# Side-chain preferences of a minibinder against a ribosomal subunit interface protein

The target was the ribosomal subunit interface protein from Acetobacteraceae.

Target sequence: MRPTEDNAADSPNIAIHGHQMDVGEALRTHVTEKLTSVGEKYLGAQDMTARFSRTGHGGFACSVRIHAGRDLFFDGSAEAAEAPIAFNHALEHVAKQLRRRKRELREDKPVNPDKEGLL

Starting binder sequence: SKKEAKKLEREVSKSFEAMEEAVKERTFSMVGKIEEKKNLPLGDAVIEIHFKTMDILEKREDKIIAAIREANQ

Predicted starting complex, target first:
Amino acid sequence: MRPTEDNAADSPNIAIHGHQMDVGEALRTHVTEKLTSVGEKYLGAQDMTARFSRTGHGGFACSVRIHAGRDLFFDGSAEAAEAPIAFNHALEHVAKQLRRRKRELREDKPVNPDKEGLL
Amino acid sequence: SKKEAKKLEREVSKSFEAMEEAVKERTFSMVGKIEEKKNLPLGDAVIEIHFKTMDILEKREDKIIAAIREANQ
């Protein structure tokens, strides 16, 4: 009997679901490692979800959501002939949004809004 | 000046964004070909390299931005 079999690949902040398909051990490990890396990079990441399903002609769909900070959500989705590839595309869509958000926050931060003590 | 520094930061960010898009396009074109051949280990390796490349570009951008801000102090 297996000692750990269910949520061993998931972390507390990561949920991986398959709709009418198995998410195999290798795919689950790959997804968990990549989402963990994203969460460590963005300190506000609270919850991350990956959902997999089949498409009509033997392809796969993946959607990724990252809840980062207050009410801030990043979503990406993609389809591909292979489930890991669909995930990689979806993850890249989310990663792009996160990089843009980081750049936006950089521009919005006051560098020195009024020069301390006026000058 | 601070206005000139902010303009340079935006230009740096745009340059890095363009590089990221180019890397993404090449990566996923290669992955598409690899998917056609069903070579899963190669596909995984290419994707791993892609995300590591993105991390490197992001760190490089951060360092350049920091240097601009230090030079403007």

Every structure and binding outcome here came from prediction, not measurement.

## 1. E61S

The E61S mutation was modeled in the starting design, and it appeared to impair binding severely. Glu61, on the binder's second helix, had formed salt bridges with target Arg103 and Arg106. Serine is short and uncharged, so it probably could not hold these arginines, and the variant could not be placed reliably on the target.

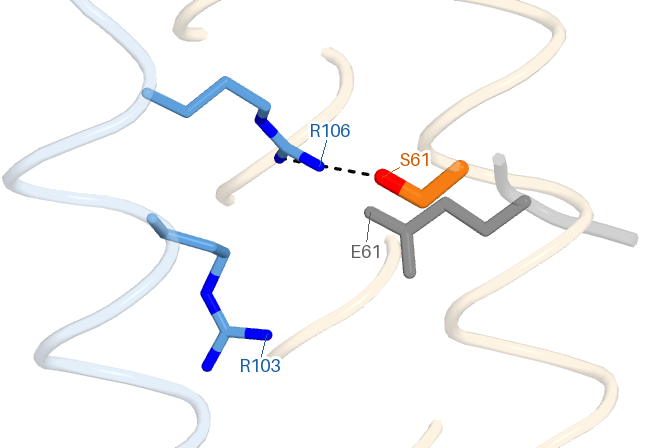
E61S beside target Arg103 and Arg106, with the old side chain in gray, the new one in orange and target residues in blue. These views use one predicted model apiece and draw its polar contacts as dashes; only those that persist from model to model count as bonds in the text.

## 2. M54K

The M54K variant was expected to bind far more weakly than the current lead, still the starting design. Met54, on the binder's second helix, had only grazed target Glu92 and Arg99, yet lysine left the binding mode uncertain. A polar side chain may have been poorly accommodated there, especially a cation close to target Arg99.

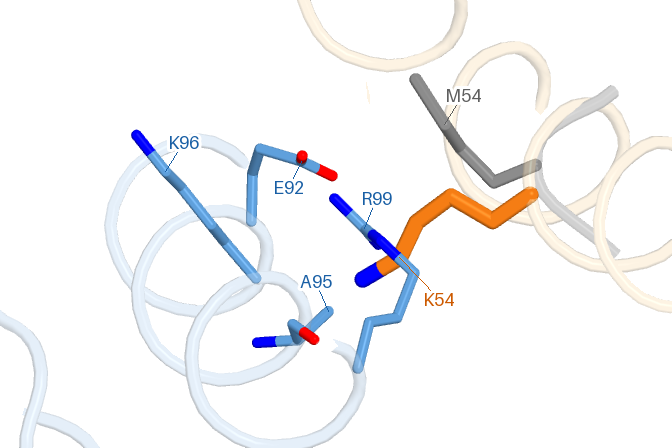
M54K laid onto the earlier design's pose, with target Glu92, Ala95, Lys96 and Arg99.

## 3. E21D

When E21D was made in the binder's first helix, predicted binding rose sharply. Glu21 had lain against target Lys96 and formed a salt bridge with it, whereas the shorter aspartate kept only the bridge. Binder Lys24 gained a hydrogen bond to target His93 and no longer sat close to the like charge of Lys96, while binder His50 gained packing against target Glu92. The benefit plausibly came from these neighboring adjustments. This variant became the current lead.

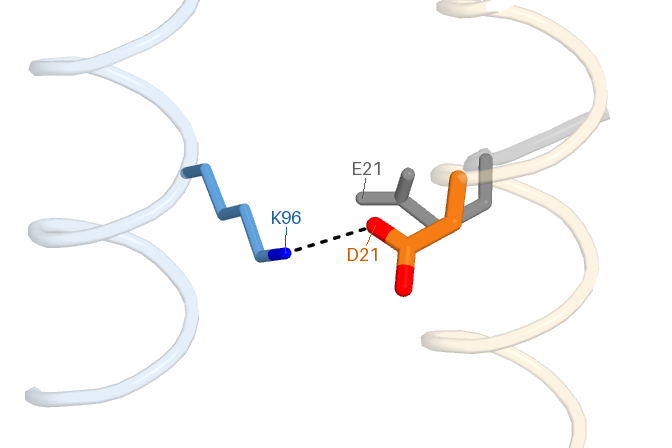
E21D beside target Lys96.

## 4. E20D

Following E20D, the binder was predicted to bind far less tightly than the current lead. Like the glutamate it replaced, Asp20 on the first helix rested against target Arg99 and paired with Arg99 and Arg103. Packing against target Arg106 passed from binder Arg69 to binder Glu61. These small differences did not explain so large a loss, and the mutation was dropped.

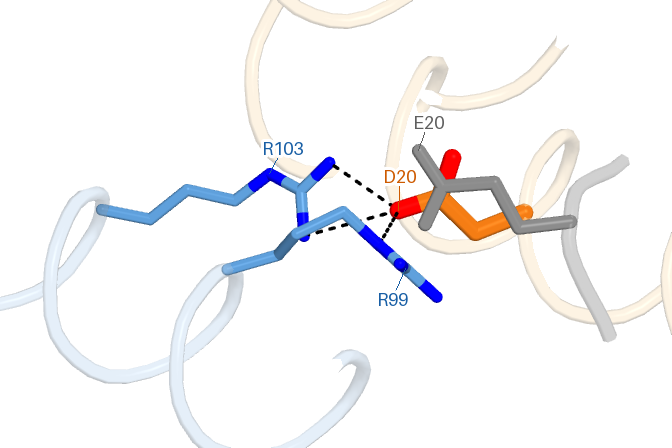
E20D with target Arg99 and Arg103.

## 5. F28Y

For the F28Y variant, binding was expected to fall well below that of the current lead. Phe28, on the binder's first helix, had covered target Asn88, His89 and Glu92. Tyrosine formed a hydrogen bond to the Asn88 backbone but kept only the packing against His89, and binder Lys24 lost its bond to target His93. The new polar contact apparently could not make up for the lost packing, so phenylalanine was retained.

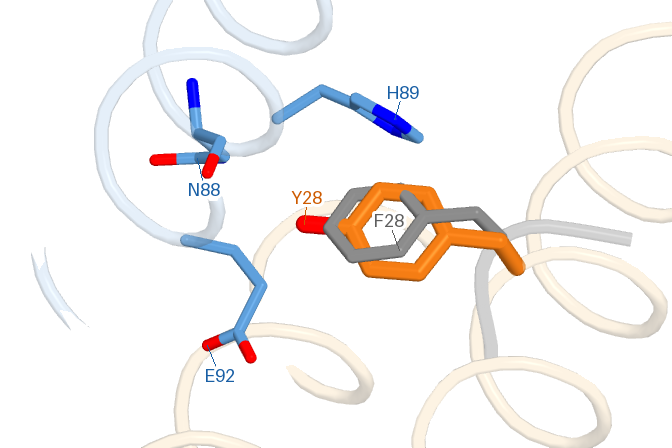
F28Y with target Asn88, His89 and Glu92.

## 6. K24Q

With K24Q applied, predicted binding was roughly maintained. Glutamine at this first-helix position reproduced the lysine's contacts, lying against target Glu92 and hydrogen bonding to target His93. A long polar side chain therefore seemed sufficient, with or without a positive charge. The current lead stayed as it was.

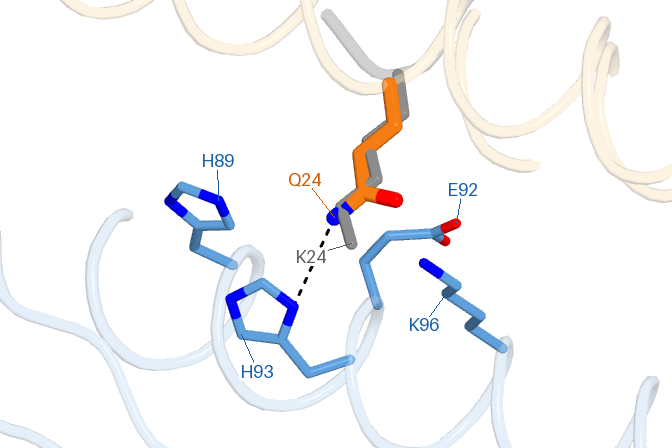
K24Q among target His89, Glu92, His93 and Lys96.

## 7. D62Q

When D62Q was modeled, it appeared to weaken binding greatly. Asp62, on the binder's second helix, had formed a salt bridge with target Lys102, whereas the neutral glutamine merely brushed Lys102 and Arg106. Binder Lys24 and Val31 also lost their respective contacts with target His93 and Ile85. This basic patch probably required a true negative charge, and aspartate was kept.

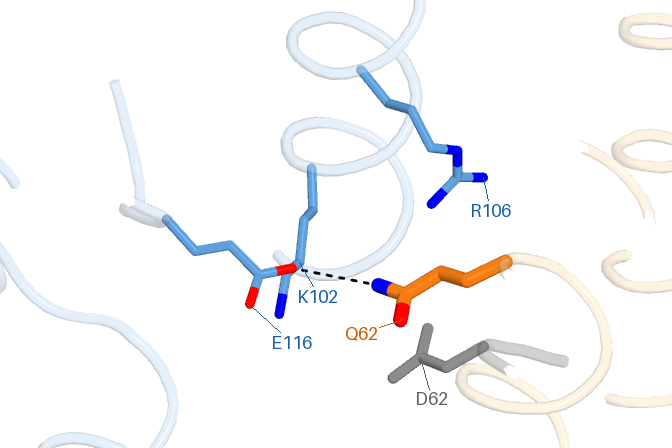
D62Q with target Lys102, Arg106 and Glu116.

## 8. I47R

Compared with the current lead, the I47R variant was expected to bind much more weakly. Ile47, on the binder's second helix, had packed against target Asn88, and with arginine no dependable complex emerged. A long, charged side chain was presumably hard to fit where a compact hydrophobic one had sat. The variant was set aside.

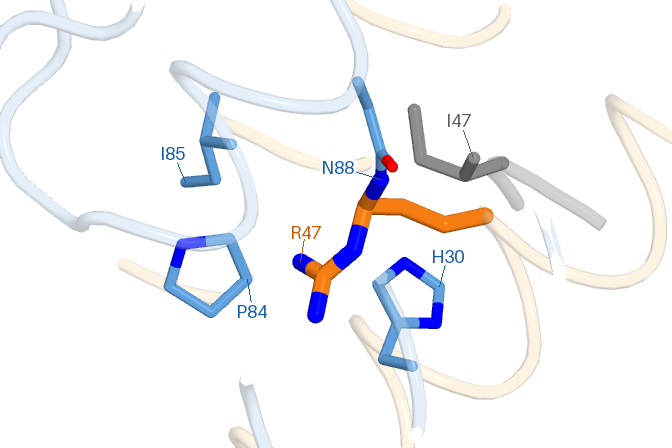
I47R with target His30, Pro84, Ile85 and Asn88.

## 9. F28Q

When F28Q was introduced, predicted binding went down. Glutamine gave up the ring's packing against target Asn88, His89 and Glu92, making only a glancing contact with His93. Together with the tyrosine result, this suggested that the site favored a plain hydrophobic ring, although glutamine was the less damaging replacement. The binder kept Phe28.

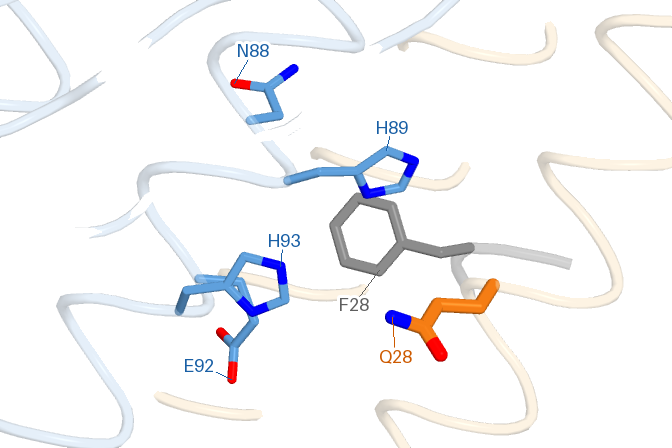
F28Q with target Asn88, His89, Glu92 and His93.

## 10. H50V

After H50V, the binder was predicted to hold the target far less tightly. His50, on its second helix, had both packed against and hydrogen bonded to target Glu92, but the small, nonpolar valine made no consistent contact. Binder Phe28 lost its packing against target Asn88 and Glu92, and binder Lys24 traded its bond to target His93 for a salt bridge with Glu92, near the like charge of Arg99. Although binder Lys6 gained a hydrogen bond to the target's Arg106 backbone, the histidine seemed necessary to organize this region and was retained.

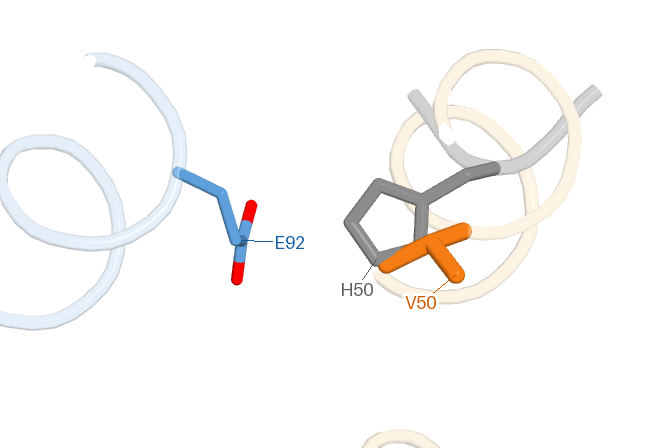
H50V beside target Glu92.

## 11. R69Q

For the R69Q variant, binding was expected to decrease relative to the current lead. Arg69, near the end of the binder's second helix, had lain along target Arg106 and hydrogen bonded to its backbone, while glutamine scarcely reached that residue. Those contacts apparently outweighed any repulsion from target Arg106 and Lys109, and the arginine stayed.

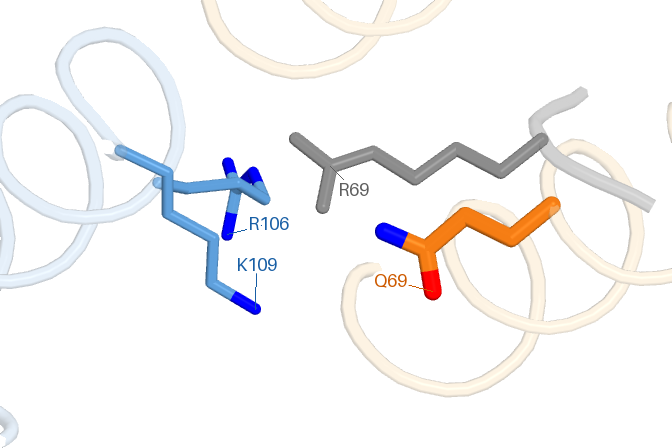
R69Q with target Arg106 and Lys109.

## 12. F51Y

With F51Y applied, computed binding was greatly reduced. Phe51, on the binder's second helix, had rested on target Leu91 and Glu92. Tyrosine lost the Glu92 contact, packed against target Lys34, Asn88 and Leu91, and hydrogen bonded to Asn88, while binder Asp62 gained a salt bridge with target Arg106. The contacts did not readily explain the loss, though burying the hydroxyl may have been costly. The mutation was not kept.

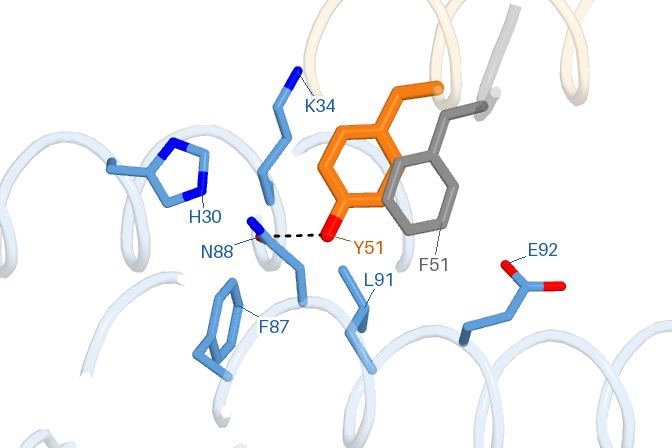
F51Y among target His30, Lys34, Phe87, Asn88, Leu91 and Glu92.

## 13. M54H

In the model, M54H appeared to impair binding severely. Replacing the binder's methionine, which only skimmed target Glu92 and Arg99, again left no well-defined complex. Since histidine and lysine are both more polar than methionine, the position probably needed a flexible, nonpolar side chain. The current lead was unchanged.

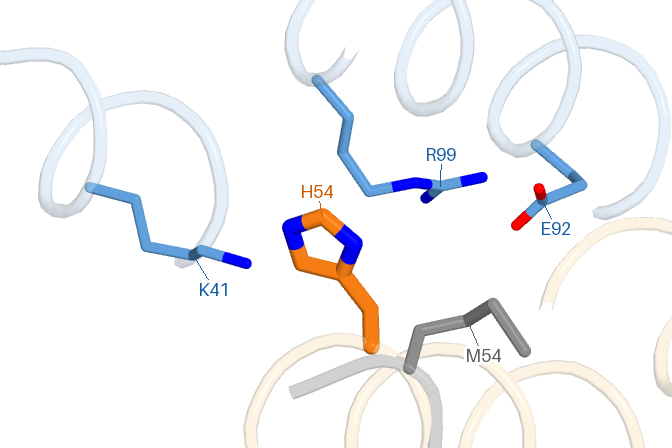
M54H laid onto the earlier design's pose, with target Lys41, Glu92 and Arg99.

## 14. F16D

The F16D variant was expected to bind far more weakly than the current lead. Phe16, on the binder's first helix, had made only marginal contact with target Arg103, so lost contacts could hardly explain why the variant had no reliable placement. The ring may have supported the binder's own fold, which a small, charged aspartate would do poorly. Phenylalanine was retained.

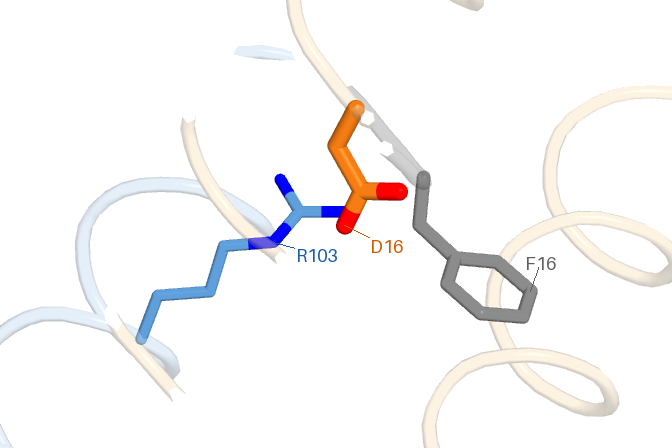
F16D laid onto the earlier design's pose, with target Arg103.

## 15. E61R

When E61R was made, predicted binding dropped steeply. The mutation put a positive charge where binder Glu61 had paired with target Arg103 and Arg106, and no convincing complex resulted. Repulsion was likely, but the similar result with serine suggested that losing the acid was enough to cause the drop. Glutamate stayed in place.

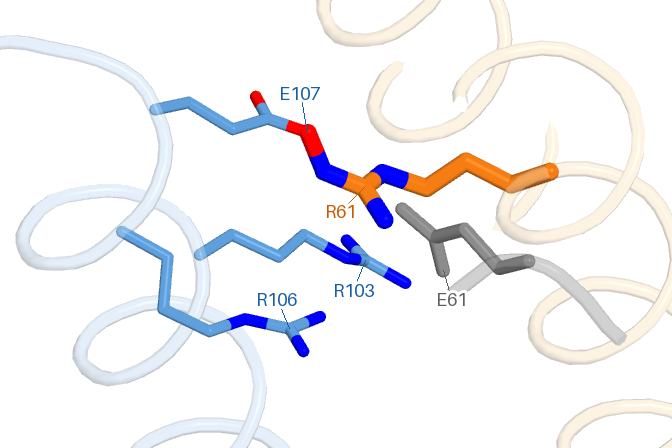
E61R with target Arg103, Arg106 and Glu107.

## 16. E20W

Following E20W, the binder was predicted to bind much less tightly. Bulky, neutral tryptophan could not replace the salt bridges from binder Glu20 to target Arg99 and Arg103, and the binding mode became uncertain. Because aspartate had also fared badly, both the charge and the length of glutamate seemed to matter. The variant was discarded.

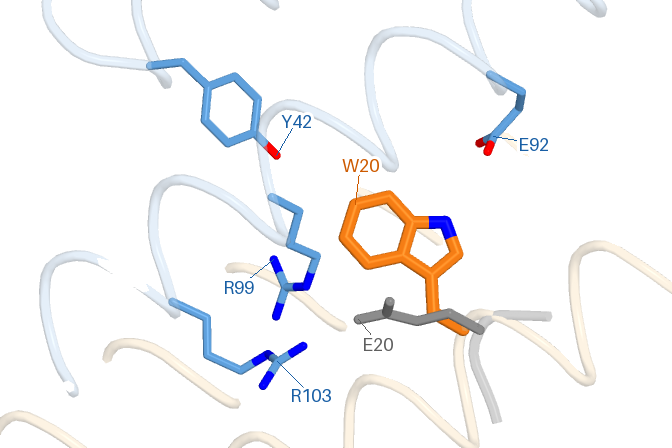
E20W with target Tyr42, Glu92, Arg99 and Arg103.

## 17. R10Y

Binding of the R10Y variant was expected to decline relative to the current lead. Arg10, on the binder's first helix, had packed against Glu107 in a target loop and formed a salt bridge with it, whereas tyrosine hardly met it. A new bridge between binder Asp62 and target Arg106 apparently did not compensate, and the mutation was dropped.

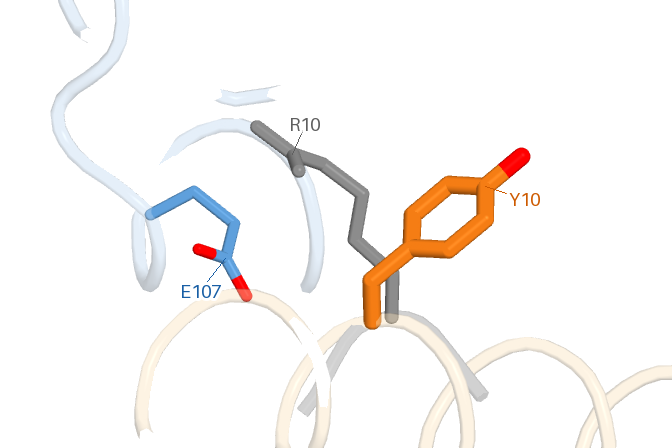
R10Y beside target Glu107.

## 18. R10N

With R10N applied, predicted binding was reduced. Asparagine made only faint contact with target Glu107, and binder Arg69 lost its packing against target Arg106. Neither a large nor a small neutral residue had matched binder Arg10, which pointed to a need for its long, positively charged side chain. The arginine was kept.

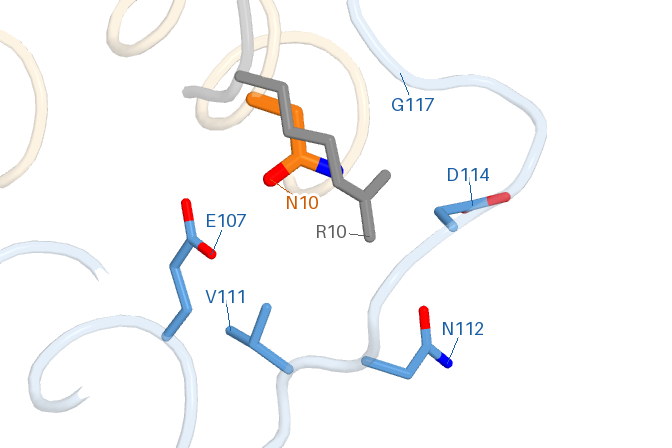
R10N with target Glu107, Val111, Asn112, Asp114 and Gly117.

## 19. E35D

When E35D was modeled, it appeared to enhance binding. Glu35, late in the binder's first helix, had hydrogen bonded to the backbone of target loop residues Ala81 and Glu82 and packed against Ala81 and Ile85. Aspartate preserved these contacts and added target Ala80. Binder Leu40 gained packing against target Pro84 and Ile85, as did binder Phe51 against target Lys34, although binder Arg10 lost its packing against target Glu107. The shorter acid probably let the binder settle closer to the loop, and the mutation was carried forward.

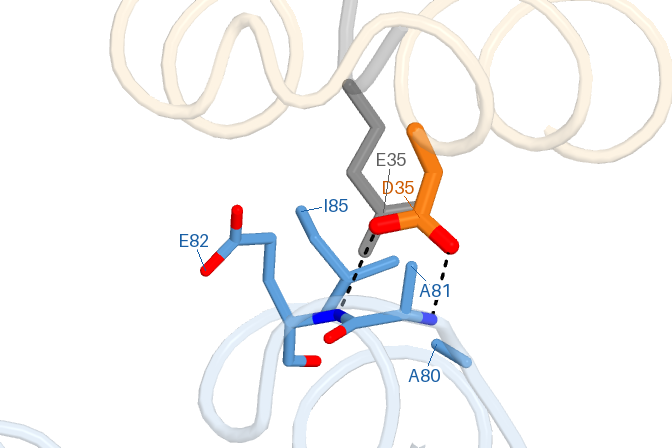
E35D with target Ala80, Ala81, Glu82 and Ile85.

## What the predictions favored

The best design was E21D+E35D, which had a confidently modeled interface and was predicted to bind far more tightly than the starting design.

Final binder sequence: SKKEAKKLEREVSKSFEAMEDAVKERTFSMVGKIDEKKNLPLGDAVIEIHFKTMDILEKREDKIIAAIREANQ

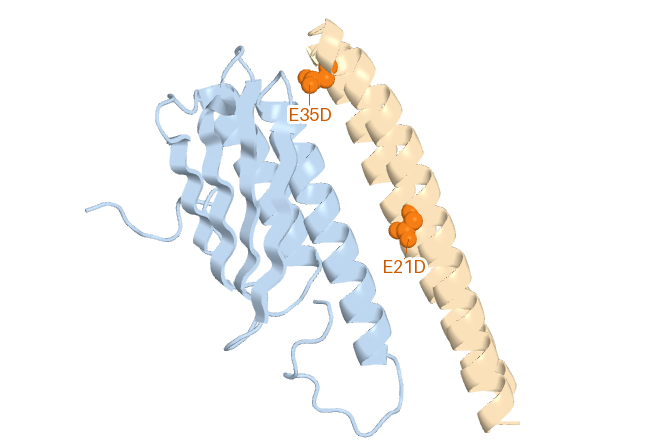
The final complex, with the target in pale blue, the binder in pale orange and the E21D+E35D side chains as orange spheres.

The predictions favored a binder that met the target's basic helical surface with acids. Binder Glu20 paired with target Arg99 and Arg103, binder Glu61 with target Arg103 and Arg106, and binder Asp62 with target Lys102. Removing any of these charges greatly weakened predicted binding. The preferred length depended on the site, with glutamate favored at binder position 20 but aspartate at 21, opposite target Lys96, and at 35, against the loop backbone. Binder Glu17, Glu48, Asp55 and Glu58 formed further salt bridges but were not varied.

Around target Asn88 to Glu92, the models favored phenylalanine at binder positions 28 and 51, hydrophobic isoleucine at 47 and hydrogen-bonding histidine at 50, while position 24 accepted either lysine or glutamine. Near target Arg106 and Glu107, arginine was preferred at binder positions 69 and 10, although Arg10 was not among the final design's contacts.

The changes to avoid, on this evidence, were neutralizing or reversing the binder's key acids, adding hydroxyls to its interface phenylalanines, and putting polar or charged residues in place of its Phe16, Ile47 or Met54. An extra hydrogen bond did not guarantee tighter predicted binding, and slight contact with the target did not make a residue safe to replace.